User: An arginine on one of the target's strands faces the first helix of my 79-residue minibinder. The target is a DUF995 domain-containing protein from Hyphomicrobiales.

Target sequence: MKFRLSVTALFFTCVPLSTTLSATLPEGATELSSQEVRSMYEGKSSDWKSVRIFFASDGSAKMVRKDKKAYGEGNWKVSGNKMCLTIETVQVASGKKQKVDDCYTWHKSGEKYFMRWSGDEAKADAYRDNEPSRLSKGDRVSKEFAGLKK

Starting binder: NKKQEKKIKKFRERYNDLDNKVHGVGGNVSKKTRKKTRKELEKLLDELEDFYETAGLSPELAKQVVEIVEEAQELLAEL

Structure prediction before any mutation:
Amino acid sequence: MKFRLSVTALFFTCVPLSTTLSATLPEGATELSSQEVRSMYEGKSSDWKSVRIFFASDGSAKMVRKDKKAYGEGNWKVSGNKMCLTIETVQVASGKKQKVDDCYTWHKSGEKYFMRWSGDEAKADAYRDNEPSRLSKGDRVSKEFAGLKK
Amino acid sequence: NKKQEKKIKKFRERYNDLDNKVHGVGGNVSKKTRKKTRKELEKLLDELEDFYETAGLSPELAKQVVEIVEEAQELLAEL
């Protein structure tokens, strides 16, 4: 059944483009420095869709799945405008291990930050523009990580 | 029976592996991994359906198989 168009025509409200899951870099966007990228992550915990990760100052990282089905640990490092994460994950139920390598490339334009995952490197429109809001100061991972590991 | 329980456990393990690939770090899934995982889920669902229809499962074991089917269908819908 087709959706009716007449209702939406009367109550237009532009949803801010900043809420899109993917975007193209605006012209004039610049690369973040390594120090800016490091400051984005160091001493903070992510709150991503399925996982939380703590990015320790010594370059170590710990991860837990929000559903408690896996945990992991490894390292993060910054090179240029890129953060790279290497984590060995462990399934709680089986002890089965898997290694994950991901990199994230950062740009900025004005007060907005744009991040693209290394698996999307060939896609000009795969930048994400709300990633800094998913990071917050403090370690919200290590206690649960220790509990899942034992 | 014990043979059926072992096979259901293996189906659960196959599902858990696929779930972990999709819900891994950062929620990032390459196009290649997405396509491969979709194909493997479809194969798993076909095998679960065949097992459900042909194995003569008790109500309790049939319920366990249906649970895996529902989870696999939900994961497939994400891909």

Expert: That is target Arg65, which forms a salt bridge with binder Asp19. All structures and binding effects here are model predictions, untested by experiment.

User: The first trial is p.Asn20Gln + p.Val69Ala. Asn20 hydrogen-bonds to target Gln98; Val69 has no steady contact. Is association less stable?

Expert: No, it is predicted to be more stable, making this the current lead. Gln20 hydrogen-bonds to target Arg65, perhaps through its longer reach, and rests against Gln98. Ala69 meets target Phe3. Either substitution could be responsible.

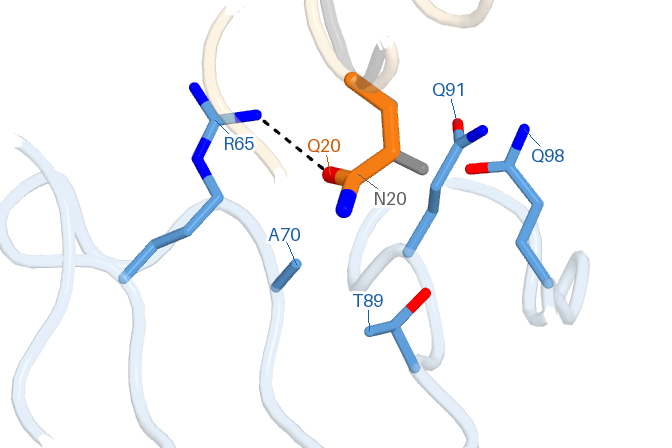
p.Asn20Gln near target Arg65 and Gln98, with the old side chain gray, the new orange and target residues blue. Each close-up shows one of several predicted models, with close polar atoms joined by dashes; only those that persist from model to model count as bonds in the text.

User: In p.Glu49Asp + p.Glu70Lys, Glu49 contacts target Lys2 and Phe3, and Glu70 touches Val7. Gain, loss or wash?

Expert: A predicted wash, so the lead stays. Asp49 trades a hydrogen bond to Lys2's backbone for a salt bridge, while Lys70 loses contact.

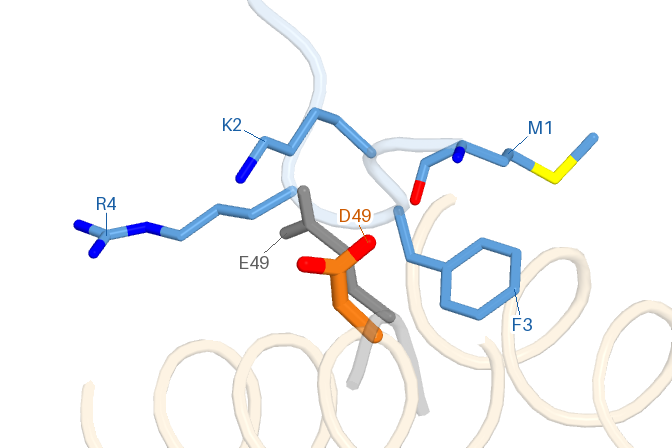
p.Glu49Asp beside target Lys2 and Phe3.

User: Take p.Asn16Asp + p.Gln20Asn + p.Asn28His. Asn16 grazes target Gln91, Gln20 bonds to Arg65, and Asn28 to Tyr104 and Arg128. How does binding shift?

Expert: Downward, in the model. Asn20 hydrogen-bonds to target Arg65, Thr89 and Gln98, and His28 keeps Arg128 but not Tyr104. Binder Val25 loses packing against target Met63 and Ile87, which may outweigh the new bonds.

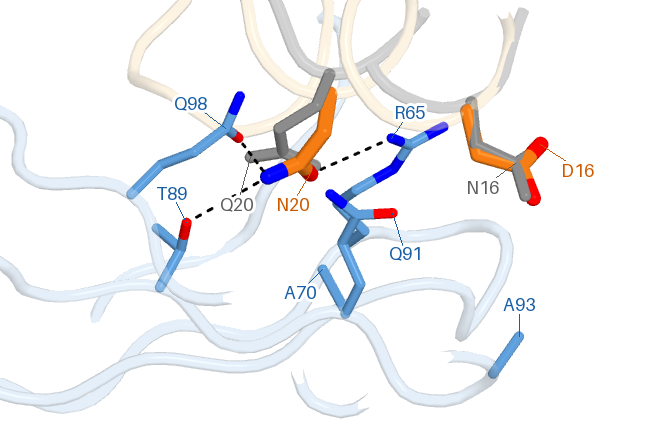
p.Gln20Asn and p.Asn16Asp near target Arg65, Gln91 and Gln98.

User: Is p.Asp17Thr + p.Gln73Ile a stronger or weaker candidate? Asp17 bonds to target Gln91 and pairs with Lys96; Gln73 brushes Phe3.

Expert: Much weaker, by prediction. Ile73 lies against Phe3, but neutral Thr17 hardly reaches either partner. The lost salt bridge and hydrogen bond are the likely cost.

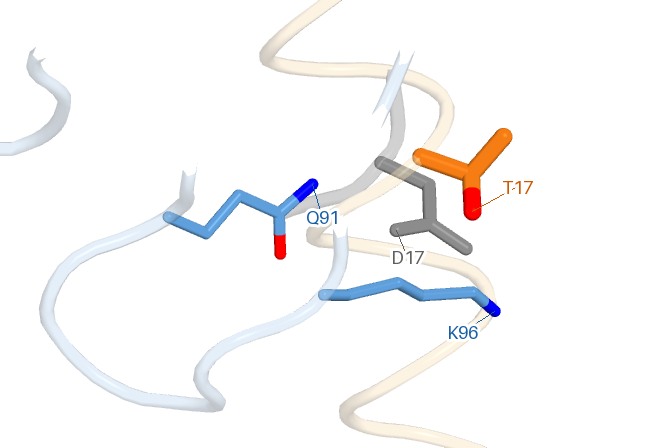
p.Asp17Thr beside target Gln91 and Lys96.

User: Loop residue Gly27 has no steady contact. Would p.Gly27Pro impair recognition?

Expert: No, predicted recognition improves, and this becomes the current lead. Pro27 nestles against target Trp48, Tyr104, Trp117 and Arg128, with a backbone hydrogen bond to Lys49. Its ring probably suits those aromatic faces and stiffens the loop, though binder Asn28 gives up Tyr104 and Trp117.

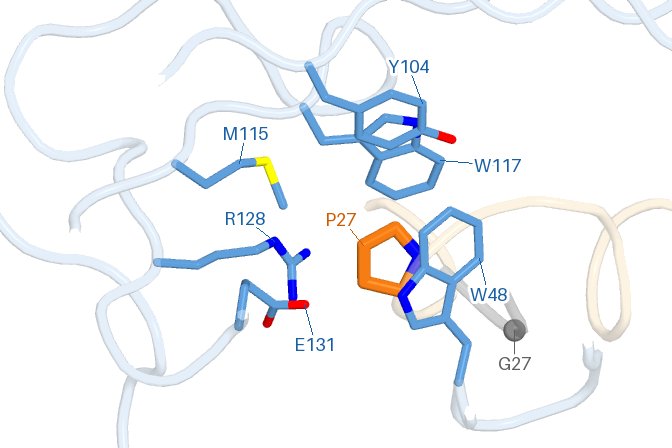
p.Gly27Pro among target Trp48, Tyr104 and Trp117.

User: Would p.Gln20Phe + p.Pro27Gly + p.Asn28His hurt the grip? Gln20 bonds to target Arg65, Pro27 occupies the aromatic patch, and Asn28 touches Lys49.

Expert: Yes, modelled binding weakens greatly. The binder shifts, with Phe20 lying across target Thr89, Gln91 and Gln98, and His28 reaching Trp117. Gly27 leaves the patch and binder His23 loses its bond to Arg65, both plausible costs.

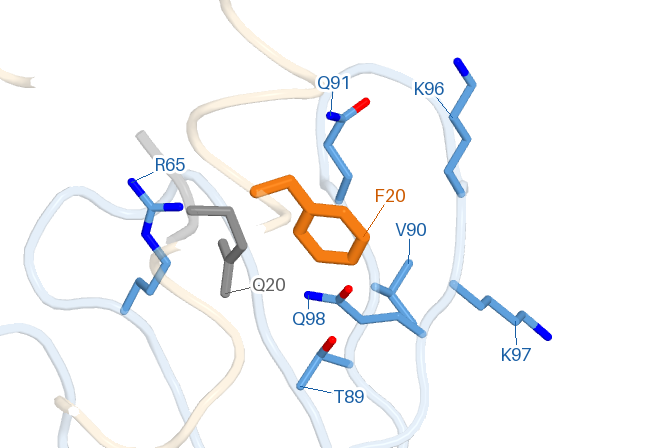
p.Gln20Phe near target Arg65, Thr89 and Gln98.

User: His23 sits against target Ser50 and Arg65, hydrogen-bonding to the latter. Does p.His23Asn destabilize the association?

Expert: Yes, sharply, the model predicts. Asn23 bonds to Ser50 but loses Arg65. This lone substitution suggests that the histidine ring supplies reach and packing that a small amide cannot.

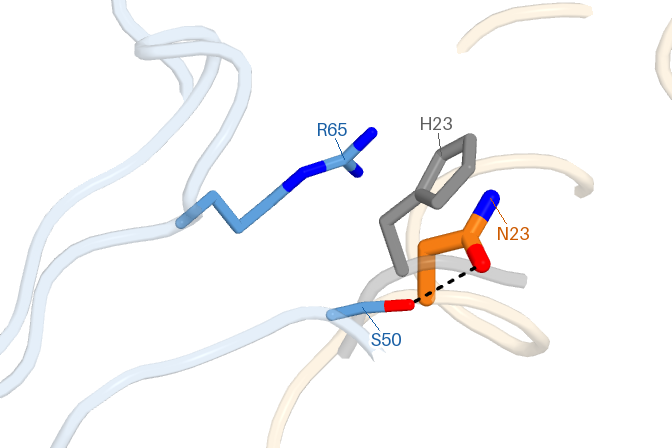
p.His23Asn with target Ser50 and Arg65.

User: For p.Asp17Glu + p.Leu48Gly + p.Glu49Thr, Asp17 holds target Gln91 and Lys96, Leu48 skims Phe3, and Glu49 contacts Phe3 and Arg4. Gain, loss or wash?

Expert: A large predicted loss. Glu17 keeps the charge yet loses both bonds, suggesting that length matters. Gly48 makes no steady contact and may loosen its helix, while Thr49 touches target Met1 instead.

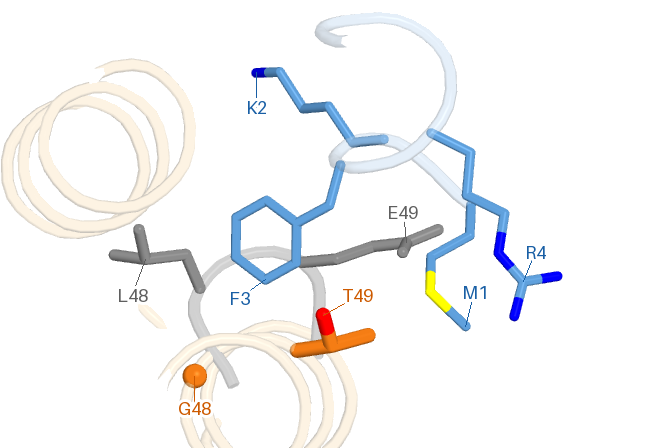
p.Glu49Thr and p.Leu48Gly near target Met1, Phe3 and Arg4.

User: Does binding move with p.Glu53Arg + p.Leu76Tyr + p.Ala77Ser? Glu53 grazes target Met1 and Lys2; Leu76 and Ala77 lean on Phe11.

Expert: It is expected to fall. None of the replacements holds steady contact. Added hydroxyls may suit Phe11 poorly, and arginine could repel Lys2.

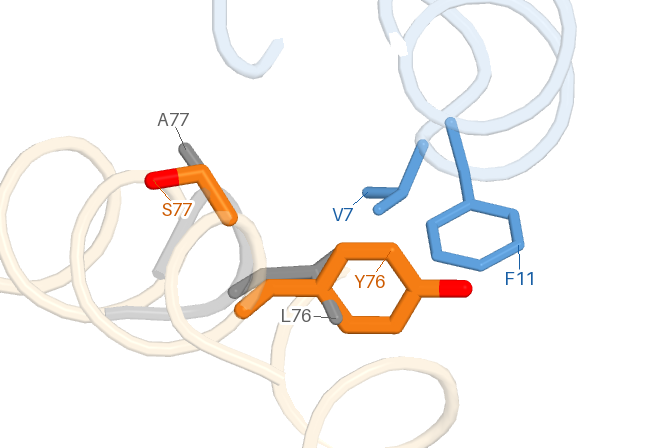
p.Leu76Tyr and p.Ala77Ser with target Val7 and Phe11.

User: Glu42 has no steady target contact. Is p.Glu42Asn stronger or weaker?

Expert: Neither; predicted binding is equivalent, and the lead stands. Asn42 also makes no lasting contact, so the charge here seems unimportant.

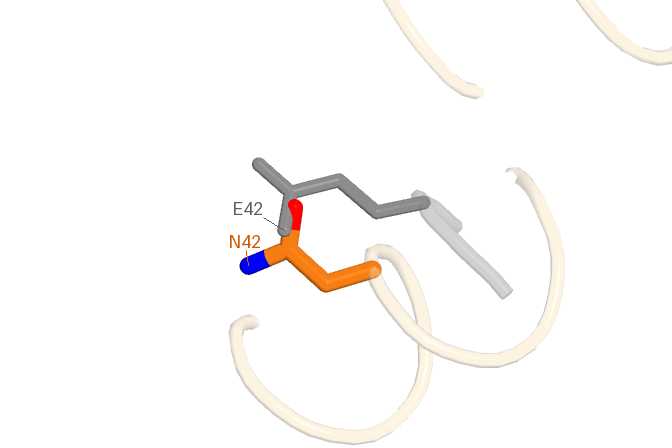
p.Glu42Asn, with no target residue close enough to draw.

User: Gly24 lightly touches target Ser50 and Val51, and Glu74 brushes Phe11. Would p.Gly24Asp + p.Glu74Val impair recognition?

Expert: Yes, severely, by prediction. Asp24 gains no firm partner, Val74 has none, and binder Asn28 and Ser30 lose contacts. The loop may need glycine's flexibility, or the new charge may clash with nearby target Asp102.

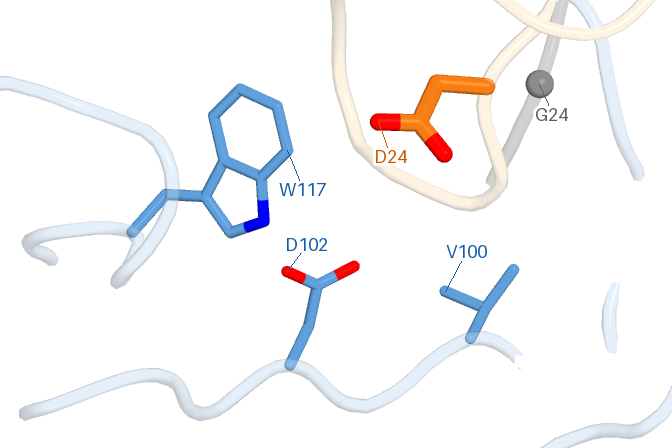
p.Gly24Asp near target Val100, Asp102 and Trp117.

User: Does p.Asp19Glu + p.Gln20Phe + p.Gln73Glu hurt the grip? Asp19 and Gln20 engage target Arg65; Gln73 rests on Val7 and Phe11.

Expert: Yes, expected binding drops steeply. No reliable arrangement emerges, so contacts cannot explain it, though altering Arg65's partners is a plausible cause.

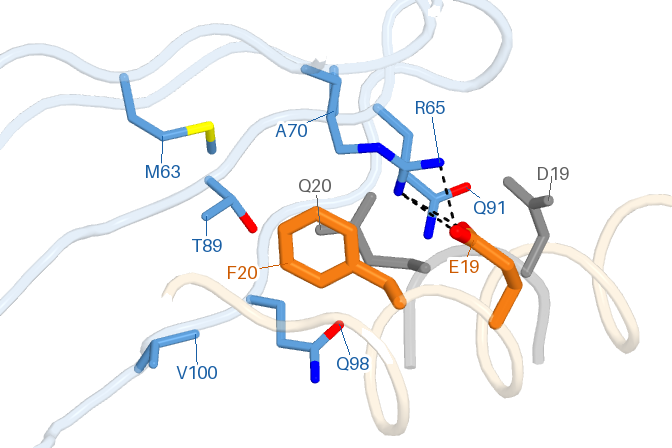
p.Gln20Phe and p.Asp19Glu with target Met63, Arg65 and Gln98.

User: In p.Gln20Tyr + p.His23Tyr + p.Ala69Phe, Gln20 and His23 bond to target Arg65, and Ala69 touches Phe3. Is association less stable?

Expert: Far less stable, in the model. The binder's placement is uncertain, so crowding by the larger rings is only a guess.

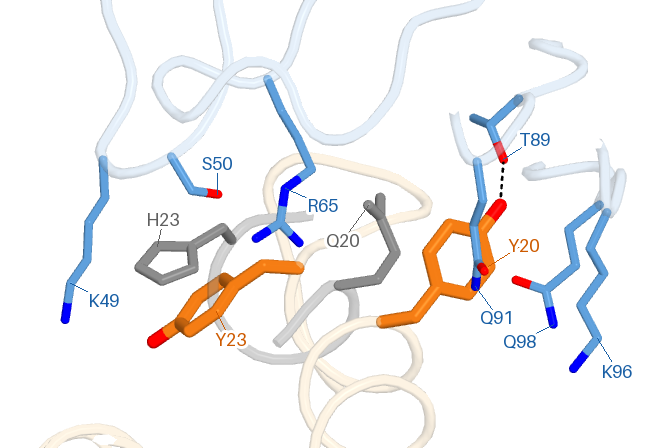
p.Gln20Tyr and p.His23Tyr with target Ser50, Arg65 and Gln98.

User: With p.Asp19Asn + p.Leu76Phe, Asp19 pairs with target Arg65 near the like-charged Asp67, and Leu76 contacts Phe11. Gain, loss or wash?

Expert: A heavy predicted loss, without a trustworthy pose. Removing the charge may sacrifice more attraction to Arg65 than it relieves repulsion from Asp67, but Phe76 could also contribute.

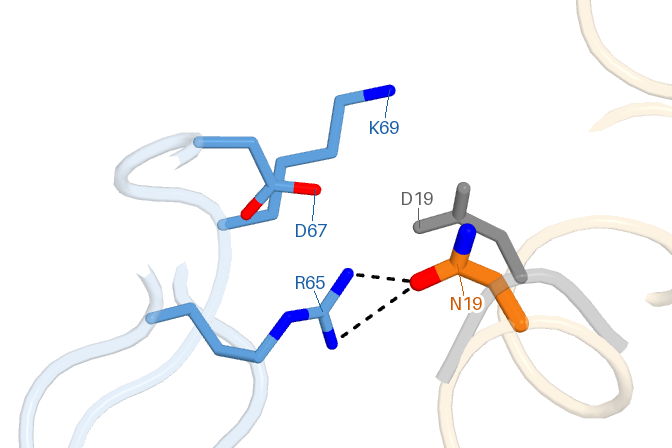
p.Asp19Asn with target Arg65, Asp67 and Lys69.

User: How does p.His23Tyr + p.Ala77Phe shift binding? His23 contacts target Ser50 and Arg65; Ala77 touches Phe11.

Expert: Far downward, by prediction, and the model cannot place the binder confidently. That fits a need for histidine at 23, although Phe77 clouds the inference.

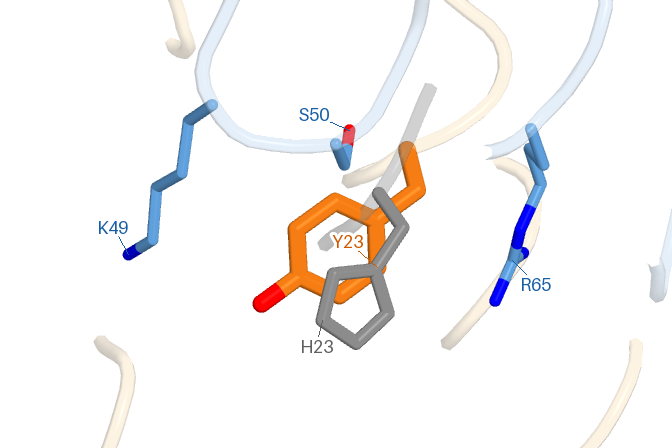
p.His23Tyr with target Lys49, Ser50 and Arg65.

User: Is p.Asn16Asp + p.Leu18Ile + p.Asn28His stronger or weaker? Asn16 grazes target Gln91, Leu18 has no steady contact, and Asn28 touches Lys49.

Expert: Stronger, the model suggests, so it becomes the current lead. His28 lies against target Trp117 and hydrogen-bonds to Asp120 and Arg128, while Asp16 and Ile18 add no contacts. His28 is the likeliest contributor, but it also appears in poorer variants lacking Gln20 and Pro27, so context probably matters.

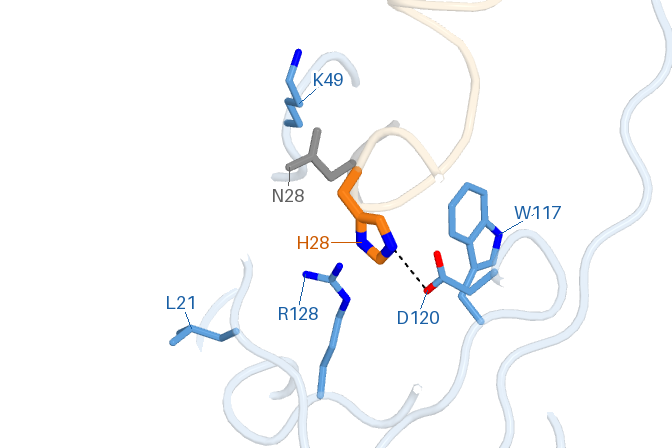
p.Asn28His near target Trp117, Asp120 and Arg128.

User: Which design is best overall?

Expert: That last one, predicted to bind far better than the start, with a confidently modelled interface. It carries p.Asn16Asp + p.Leu18Ile + p.Asn20Gln + p.Gly27Pro + p.Asn28His + p.Val69Ala.

Final binder: NKKQEKKIKKFRERYDDIDQKVHGVGPHVSKKTRKKTRKELEKLLDELEDFYETAGLSPELAKQVVEIAEEAQELLAEL

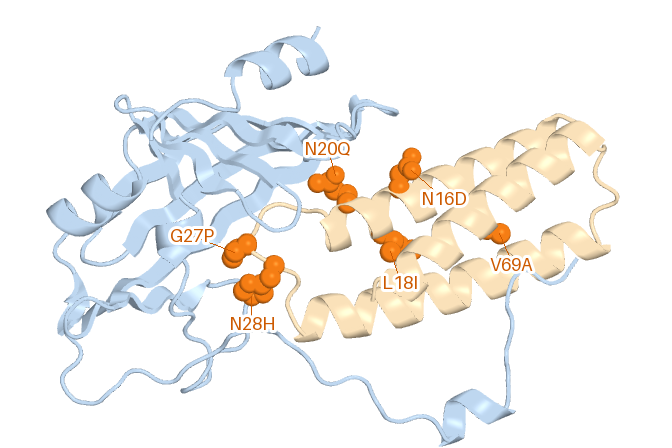
The final complex, target pale blue and binder pale orange, with side chains that differ from the start as orange spheres.

User: What does this target want from a binder?

Expert: The predictions favor polar partners on the first helix: Asp19, Gln20 and His23 around target Arg65, and a short acid, Asp17, for target Gln91 and Lys96. In the loop, they favor nonpolar Val25 against target Met63 and Val100, Pro27 against Trp48, Tyr104 and Trp117, and, alongside it, His28 reaching Asp120 and Arg128. On the other helices, binder Leu48, Tyr52 and Ala69 cover target Phe3, while Asp46, Glu49 and Glu53 pair with target Arg4 and Lys2.

The clearest single-substitution evidence supports proline at 27 and histidine at 23. Combined substitutions argue, less certainly, against changing the length or charge of binder Asp17 or Asp19, replacing Gly24, or putting bulky aromatics at 20, 23, 69, 76 or 77.